# A Nanobody on the Helical Face of Cytochrome c Oxidase Assembly Factor 6

The target is cytochrome c oxidase assembly factor 6 from an arthropod, possibly one domain of the full protein. It belongs to a family that helps build the terminal enzyme of the respiratory chain. The binder is a nanobody, a single antibody domain that reaches its target mainly through three loops, CDR1, CDR2 and CDR3. Residues in both chains are numbered sequentially along the sequences shown.

Target sequence: MSFPDKEKRQKCWDSRDRYWECLDKSGDQIEKCVEVRTLYETTCPSQWVKHFDRKREYLKFKERINEGYEPLDEKKNTKS

Starting nanobody: EVQLVESGGGLVQAGGSLRLSCVASGITIGVDMMAWYRQPPGNERDWVATIDGDETNYADSVKGRFTVSRDNAKNTLYLQMNSLEPEDTATYYCWDLDYDIWGQGTLVTVSS

The predicted pose of the binder on its target:
């Protein structure tokens, strides 16, 4: 099975982003985002939708734990 | 900056085994959907395996022979390839769905 071409992948991510934007603007009011949700579900493979839904919840959870503040950068941030 | 680097490819006889590695930098891959694809010479890039959390899925042509896994401590995705056949000859790529990033690929050649 071949990998979906770039155009199809981009349409999927665009539809996800439009859905995520709708949720962000409405304060997660799903009932206000039904049309964009439907496009997202029909544009992306179903397994990708499932993954991205979980990813959004993970990212919101991570944002709460960090409280929007970046911690000290642990990788190479000894000086710069 | 996000980067994926594959390694572990090489020449192997049919029936042999290889383990490919895909080391990620600039991101933590433990929560991403990751996949292995391969591109045989002169052909399209074909799906091989996907890992998302604890779920794994495989193309029918590799089921029972290949195992995808990851080590979050090393931020590394693996593909264990057993019982290799000449038809497995390809450049193997890892892919991160969340960032749409590919590695450079690692060549696997299986001789008869």

Every structure and every binding outcome described here comes from a prediction model, not from a laboratory measurement.

## The site and the starting contacts

The nanobody sits on helical segments of the target, beside the loop at its N-terminus. The surface mixes aromatic residues (Trp13, Trp48, Phe52, Tyr58, and Phe3 from the loop) with basic ones (Arg9, Arg54, Lys55), and His51 lies among them.

The starting nanobody meets both characters. From its CDR3, Trp95 and Leu97 pack against the target's tryptophans, while Asp98 pairs with Lys55 and Asp100 with Arg9. From CDR1, Val31, Asp32 and Met33 cover Lys55, Tyr58, Gln47 and His51. From CDR2, Asp52 engages His51 and Arg54. This design is the first incumbent, and each trial is compared with the incumbent of its moment.

## The CDR1 edge: Gln47, His51, Lys55 and Tyr58

Trial 1 joins Met33Phe + Asn57Gln. Met33 packs on the target's Gln47 and His51, and its backbone hydrogen-bonds to His51. Asn57, in CDR2, only grazes Gln47. Predicted affinity stays about level, so the incumbent is kept. Phe33 adds packing on Trp48 but loses the backbone hydrogen bond, and Gln57 gains a hydrogen bond to Gln47. Elsewhere, the binder's Leu97 gives up its packing on His51. These gains and losses may simply offset one another.

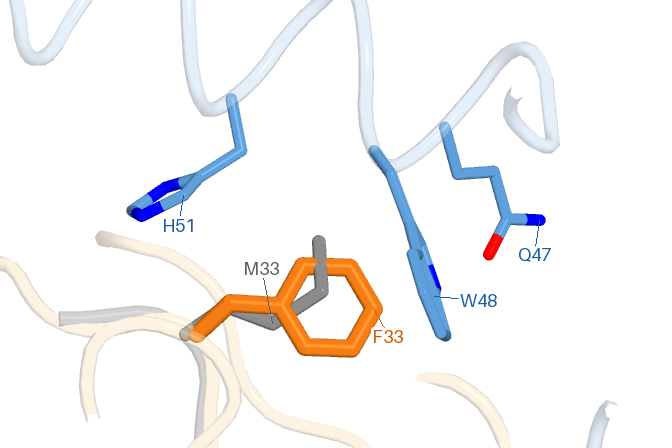
Met33Phe beside the target's Gln47, Trp48 and His51, with the old side chain in gray, the new one in orange and the target in blue. Throughout, dashed lines are the polar contacts of just the one model drawn; the text goes by what most predictions agree on, which may be fewer bonds.

Trial 2 makes one replacement, Val31Asn. Val31 lies at the rim of the interface, its small hydrophobic side chain against Lys55 and Tyr58. The model sees no real change in binding, and the incumbent stands. Asn31 leaves both residues and makes only marginal contact with His51, while Leu97 again loses its packing there. The level result suggests that the valine's contacts at this edge contribute little.

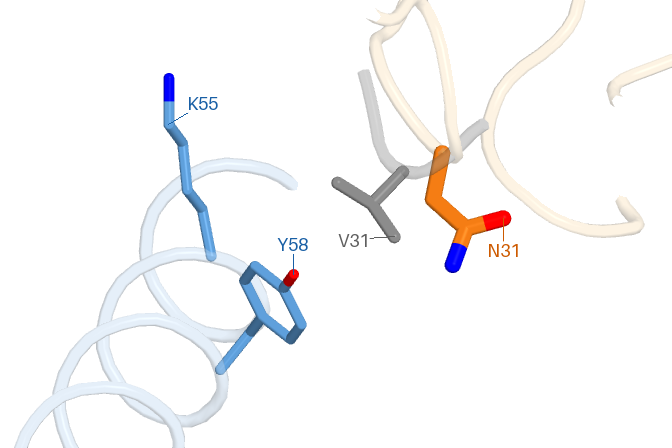
Val31Asn at the rim, near the target's Lys55 and Tyr58.

Trial 3 is Asp32Asn, which removes a negative charge while barely altering the side chain's size. Asp32 forms a salt bridge with Lys55. Once more the computed affinity is essentially unchanged, and the incumbent remains. Asn32 holds Lys55 through a hydrogen bond instead. That surviving polar contact may be enough here, particularly as the binder's Asp98 also pairs with Lys55.

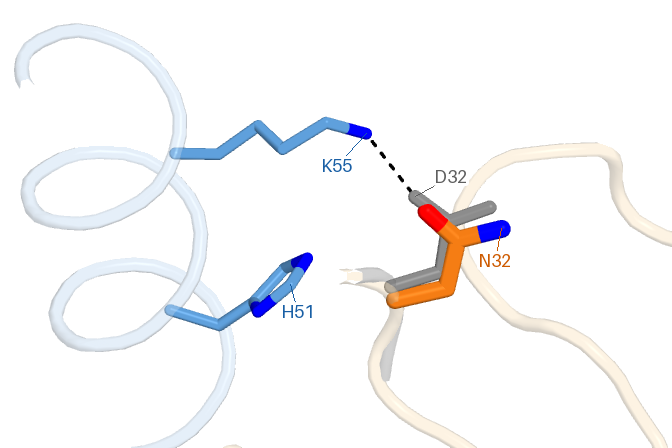
Asp32Asn with the target's His51 and Lys55.

## Asp98 between His51 and Lys55

Trial 4 combines Val31Ile + Asp98Gly. Val31 packs on Lys55 and Tyr58. Asp98, in CDR3, does more: it hydrogen-bonds to His51, packs against it, and forms a salt bridge with Lys55. The pair is predicted to diminish binding, and neither replacement is carried forward. Ile31 keeps Tyr58 but not Lys55, Gly98 has no lasting contact with the target, and Asp32 loses its own salt bridge with Lys55. Glycine has no side chain with which to replace the aspartate's contacts, which probably matters, though the trial cannot separate the two changes.

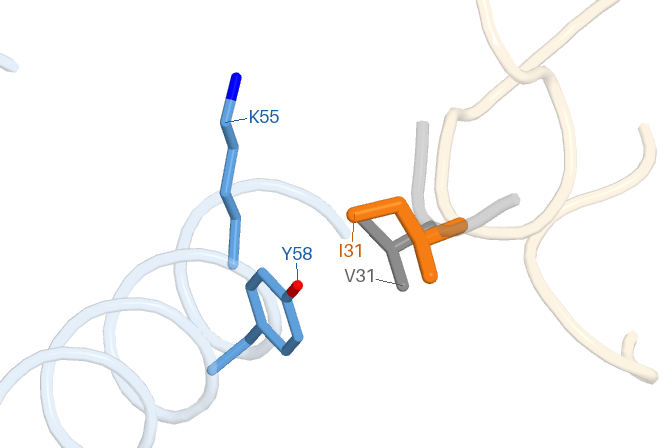
Val31Ile near the target's Lys55 and Tyr58.

Trial 5 tests the same CDR3 position alone, with Asp98Asn. The aspartate's hydrogen bond, packing and salt bridge are all at stake, but the new side chain is nearly the same size and still polar. By the model, this version is less likely to bind, and the incumbent is retained. Asn98 preserves the hydrogen bond to His51 but loses the packing there and the salt bridge with Lys55. Since shape changes so little, the missing negative charge is the likeliest reason.

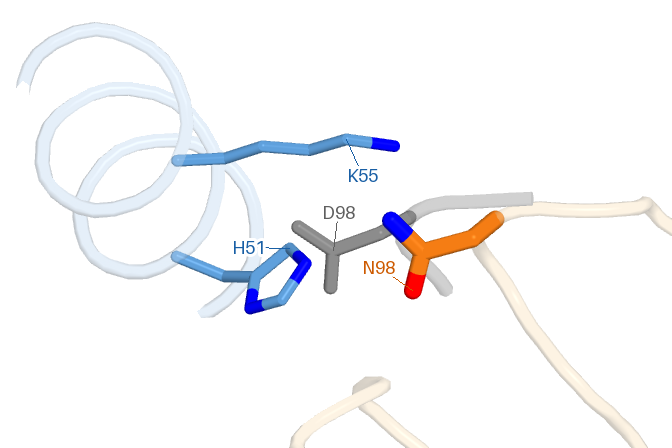
Asp98Asn facing the target's His51 and Lys55.

Trial 6 pairs Met33Gln + Asp98His. Met33 supplies packing on Gln47 and His51 and a backbone hydrogen bond to His51, and Asp98 supplies the polar contacts just described. Predicted affinity falls sharply, and the incumbent does not change. The model settles on no reliable placement for this variant, so its new contacts cannot be read. Exchanging an acid for histidine beside Lys55 removes a favorable charge pairing, but the glutamine may share in the loss.

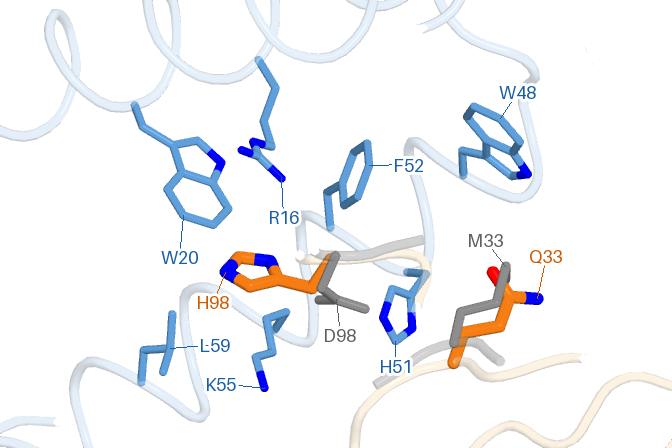
Met33Gln and Asp98His, with the target's Arg16, Trp20, Trp48, His51, Phe52, Lys55 and Leu59.

## Position 100 beside Arg9, Trp13 and Asp17

Trial 7 combines Asp52Asn + Asp100Glu. Asp52, in CDR2, hydrogen-bonds to His51, packs on it, and forms a salt bridge with Arg54. Asp100, in CDR3, forms a salt bridge with Arg9 and packs on Trp13. The model predicts a large drop in binding, and the incumbent is kept. No dependable pose emerges, so the contacts cannot explain the result. The first replacement removes a charge facing Arg54 and the second lengthens an acid facing Arg9; either or both could be responsible.

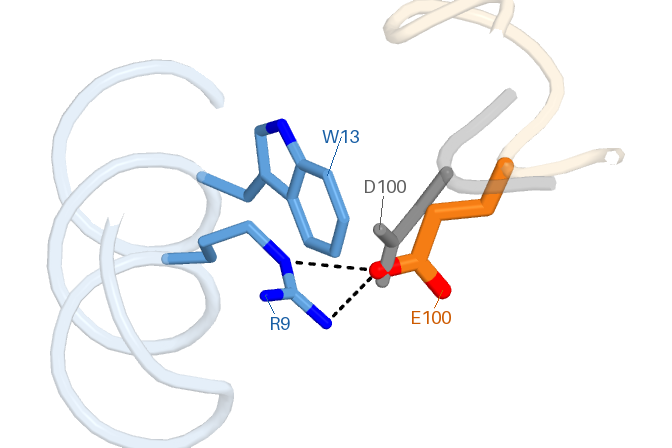
Asp100Glu near the target's Arg9 and Trp13.

Trial 8 brings together Met33Leu + Asp100Val. Met33 again contributes its packing on Gln47 and His51 and its backbone hydrogen bond, while Asp100 contributes the salt bridge with Arg9 and the packing on Trp13. Modelled binding is much weaker, and the incumbent stays. The predicted placement is again too uncertain to interpret. Valine cannot form a salt bridge with Arg9, a plausible part of the loss, but the leucine's share remains unknown.

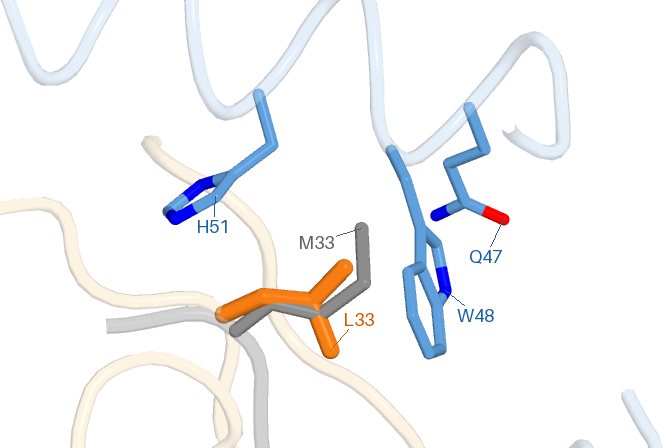
Met33Leu near the target's Gln47, Trp48 and His51.

Trial 9 joins Thr50Tyr + Asp100Arg. Thr50, in CDR2, has no stable contact with the target. Asp100 is the acid paired with Arg9, so its replacement reverses the charge. This pair is predicted to boost binding, and both replacements enter the new incumbent. Tyr50 packs on Phe3. Arg100 keeps the packing on Trp13 and forms a salt bridge with Asp17, though it also lies near the like-charged Arg16. Around them, Met33 gains Trp48, Tyr37 gains a hydrogen bond to Arg9, and Trp47 takes up packing on Phe3 as Trp102 leaves it; Leu97 loses His51. An added aromatic contact and a new charge partner both fit the gain, but the trial does not divide the credit.

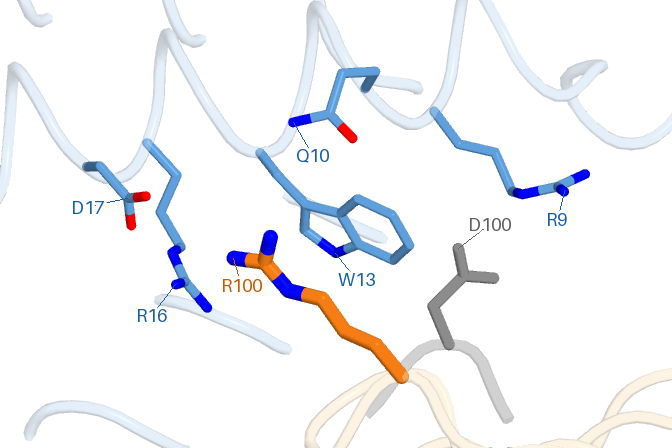
Asp100Arg among the target's Arg9, Gln10, Trp13, Arg16 and Asp17.

## Met33, Tyr50 and Asp98 around the aromatic patch

Trial 10 is Met33Tyr alone. In this incumbent, Met33 packs on Phe3, Trp48 and His51. The larger, aromatic replacement is less likely to bind, by the model, so methionine stays. Tyr33 touches Gln47, Trp48 and His51 but not Phe3. Nearby, Tyr37 loses its hydrogen bond to Arg9, and Trp47 and Tyr50 lose their packing on Phe3, while Trp102 regains it. The bulkier side chain may disturb its neighbors' contacts more than its own ring repays.

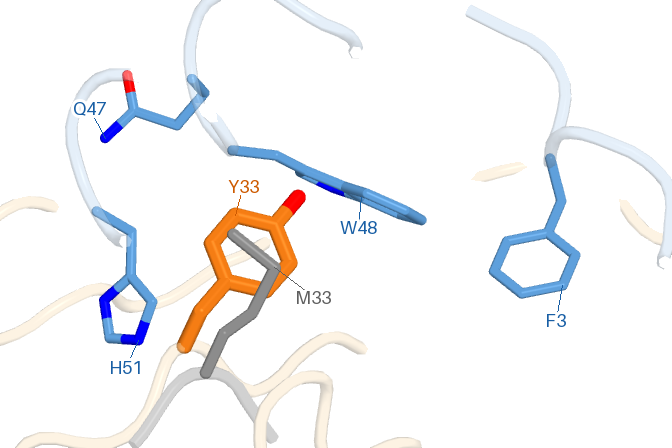
Met33Tyr near the target's Phe3, Gln47, Trp48 and His51.

Trial 11 combines Tyr50Arg + Asp98Gly. Tyr50 packs on Phe3, and Asp98 holds His51 and Lys55 through a hydrogen bond, packing and a salt bridge. Predicted affinity collapses, and neither replacement is kept. The model offers no trustworthy pose from which to read new contacts. One change removes an aromatic ring from Phe3 and the other strips away an acid near Lys55, so both are reasonable suspects.

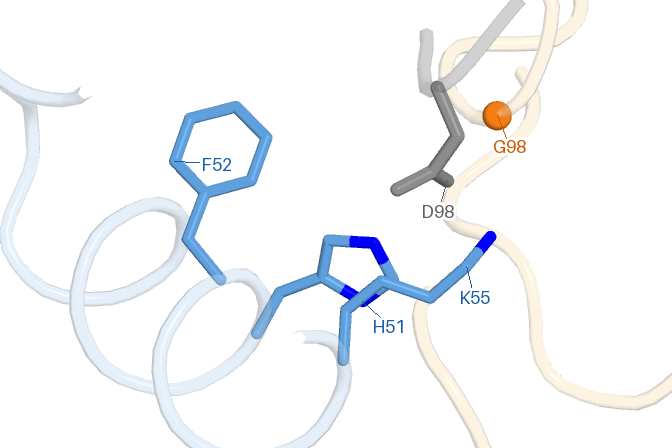
Asp98Gly, laid onto the earlier design's pose, near the target's His51, Phe52 and Lys55.

## Position 95 and the tryptophan patch

Trial 12 makes the single replacement Trp95Leu. Trp95, in CDR3, packs on four target residues: Phe3, Arg9, Trp13 and Trp48. The smaller side chain is predicted to improve binding, and Leu95 joins the incumbent. Leu95 itself has no steady contact with the target. Its neighbors rearrange: Met33 reaches Phe52, Tyr37 packs on Arg9, Leu97 trades Phe52 for Phe3, and Arg100 is no longer close to Arg16. Less bulk may let the surrounding residues settle better, but the contacts alone do not fully account for the gain.

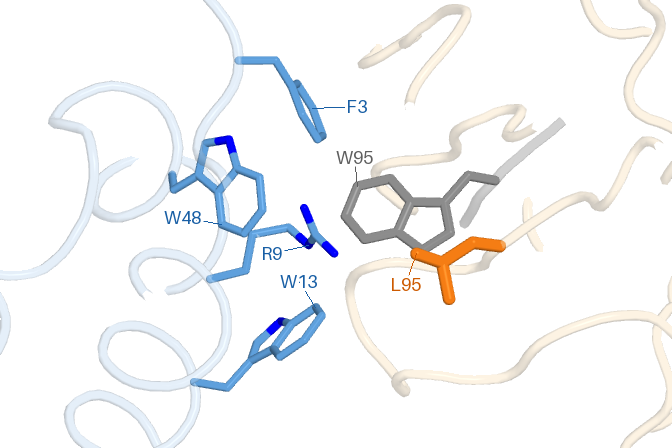
Trp95Leu beside the target's Phe3, Arg9, Trp13 and Trp48.

## CDR1 and CDR3 around His51

Trial 13 joins Val31Gln + Met33Tyr. Val31 now packs only on Tyr58, while Met33 packs on Trp48, His51 and Phe52. The predicted loss of affinity is large, and the incumbent remains. The nanobody shifts on the target. Gln31 has only slight contact with His51; Tyr33 gains a backbone hydrogen bond to His51 but loses Phe52, and Leu97 loses Phe3. The added bulk at position 33 may force some of this movement, but here it cannot be separated from the change at position 31.

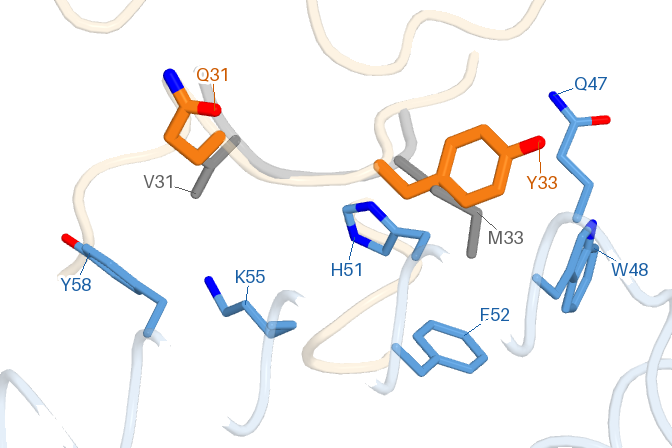
Val31Gln and Met33Tyr near the target's Gln47, Trp48, His51, Phe52, Lys55 and Tyr58.

Trial 14 combines Asp98Gln + Arg100Tyr. Asp98 makes a backbone hydrogen bond to Arg16, and its side chain serves His51 and Lys55 as before. Arg100 hydrogen-bonds to Gln10 and packs on Trp13. The pair is far less likely to bind, by the model, and is set aside. Its placement is too uncertain for new contacts to be described. Both replacements discard a charge, and Asp98 loses the one that pairs with Lys55, but their separate effects remain open.

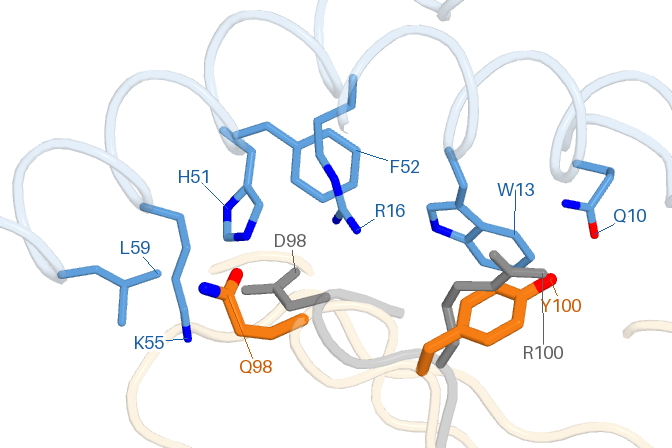
Asp98Gln and Arg100Tyr, laid onto the earlier design's pose, with the target's Gln10, Trp13, Arg16, His51, Phe52, Lys55 and Leu59.

Trial 15 returns to Met33Tyr, this time without a partner. The methionine has the same packing on Trp48, His51 and Phe52 as in Trial 13. Predicted binding drops steeply, and Met33 is retained. Tyr33 again gains the backbone hydrogen bond to His51 while losing Phe52, and Leu97 again loses Phe3. The tyrosine is therefore enough to cause a large predicted loss without any change at position 31, perhaps because its size or added polarity suits this packed spot poorly.

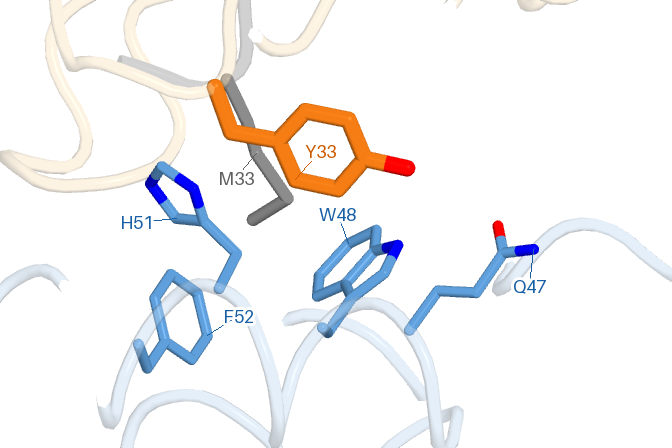
Met33Tyr alone, with the target's Gln47, Trp48, His51 and Phe52.

## The center of CDR3

Trial 16 is Leu97Ile, an exchange of two hydrophobic side chains of equal size but different branching. Leu97 packs on Phe3, Trp13 and Trp48, and its backbone hydrogen-bonds to Trp13. Predicted affinity rises, and Ile97 is carried forward. It keeps Phe3, Trp48 and the backbone bond, exchanging Trp13 for Phe52. Leu95 now packs on Trp13, Tyr37 gains a hydrogen bond to the backbone of Pro4, and Met33 gains a backbone hydrogen bond to His51 while leaving Phe52. The different branching may suit this aromatic surroundings better, allowing neighboring contacts to form.

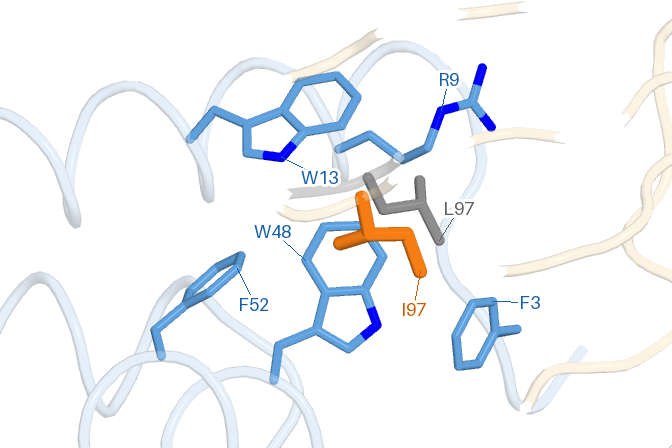
Leu97Ile among the target's Phe3, Arg9, Trp13, Trp48 and Phe52.

Trial 17 is Arg100Pro. Arg100 packs on Trp13, hydrogen-bonds to that residue's backbone, and forms a salt bridge with Asp17, despite lying near Arg16. Proline is predicted to weaken binding, so arginine stays. Pro100 retains only the packing on Trp13, and the neighboring Tyr99 loses both its hydrogen bond to Lys55 and its packing there. An uncharged side chain cannot replace the salt bridge, a likely contributor to the decline.

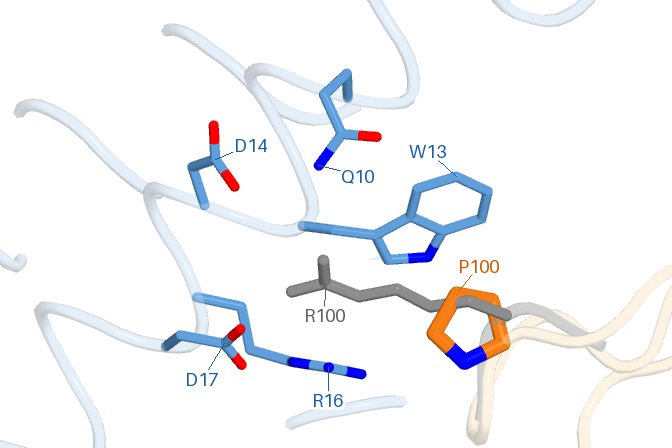
Arg100Pro near the target's Gln10, Trp13, Asp14, Arg16 and Asp17.

Trial 18 is Asp98Glu, which keeps the negative charge but lengthens the side chain. Asp98 hydrogen-bonds to His51, packs on His51 and Lys55, forms a salt bridge with Lys55, and makes a backbone hydrogen bond to Arg16. The model predicts a severe loss of affinity, and aspartate is kept. Glu98 retains nearly all of this, losing only the packing on His51. Farther away, Val31 loses Tyr58, Met33 its backbone bond to His51, and Tyr37 its bond to Pro4. The extra length may disturb the fit, although the local contacts alone do not explain so large a fall.

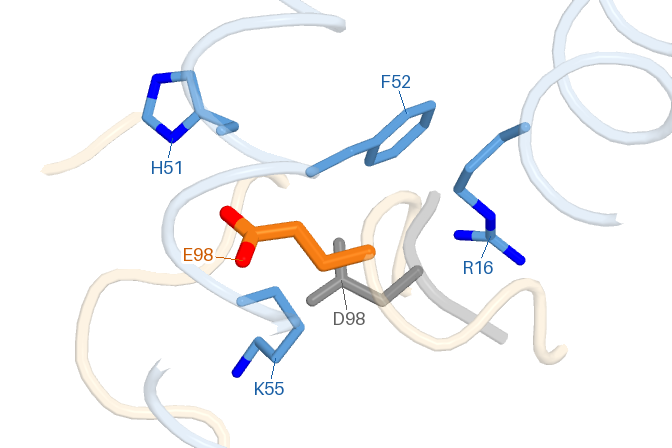
Asp98Glu with the target's Arg16, His51, Phe52 and Lys55.

## The resulting interface

The best design overall is the one from Trial 16. It carries Thr50Tyr, Asp100Arg, Trp95Leu and Leu97Ile, and its predicted affinity is far above that of the starting nanobody. The model places it with confidence, but whether it binds in reality is unknown.

Final nanobody: EVQLVESGGGLVQAGGSLRLSCVASGITIGVDMMAWYRQPPGNERDWVAYIDGDETNYADSVKGRFTVSRDNAKNTLYLQMNSLEPEDTATYYCLDIDYRIWGQGTLVTVSS

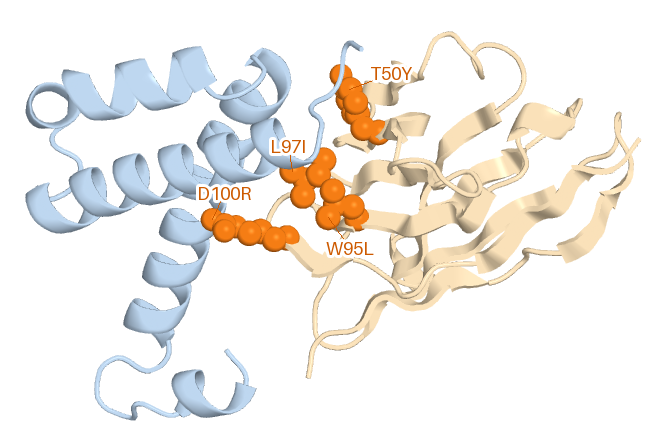
The whole final complex, with the target in pale blue, the nanobody in pale orange, and the side chains that differ from the start as orange spheres.

## What this target wants from a binder

The predictions favor a short acid at position 98, where Asp98 meets His51 and Lys55. Asparagine and glutamate each lower predicted affinity on their own, so both the charge and the length appear to matter. Glycine, histidine and glutamine also accompany losses, though always with a second replacement.

At position 33, they favor a compact, flexible hydrophobic side chain such as methionine against Trp48 and His51. Tyrosine alone is unfavorable in two different incumbents. Phenylalanine, tried with Asn57Gln, leaves the prediction level, so aromatic character as such is not excluded. Leucine and glutamine remain unresolved because they were tested only in losing pairs.

Deeper in CDR3, a modest hydrophobic residue is favored at position 95 over a bulky tryptophan, and isoleucine at position 97 over leucine, facing the aromatic patch. At position 100, arginine can use both Trp13 and Asp17. Replacing it with proline costs predicted affinity, although its arrival coincides with that of Tyr50, so the original gain belongs to the pair. Tyr50 offers an aromatic partner for Phe3, but its separate value is untested.

Asp52 is worth keeping for its contacts with His51 and Arg54, with the caution that its only replacement came alongside another. The CDR1 rim appears more tolerant: Val31Asn and Asp32Asn each leave predicted binding about level in the starting design. The broad advice is to keep acids near the target's basic residues, place fitted hydrophobic side chains against its aromatic patch, and avoid adding bulk or length where the contacts are already close.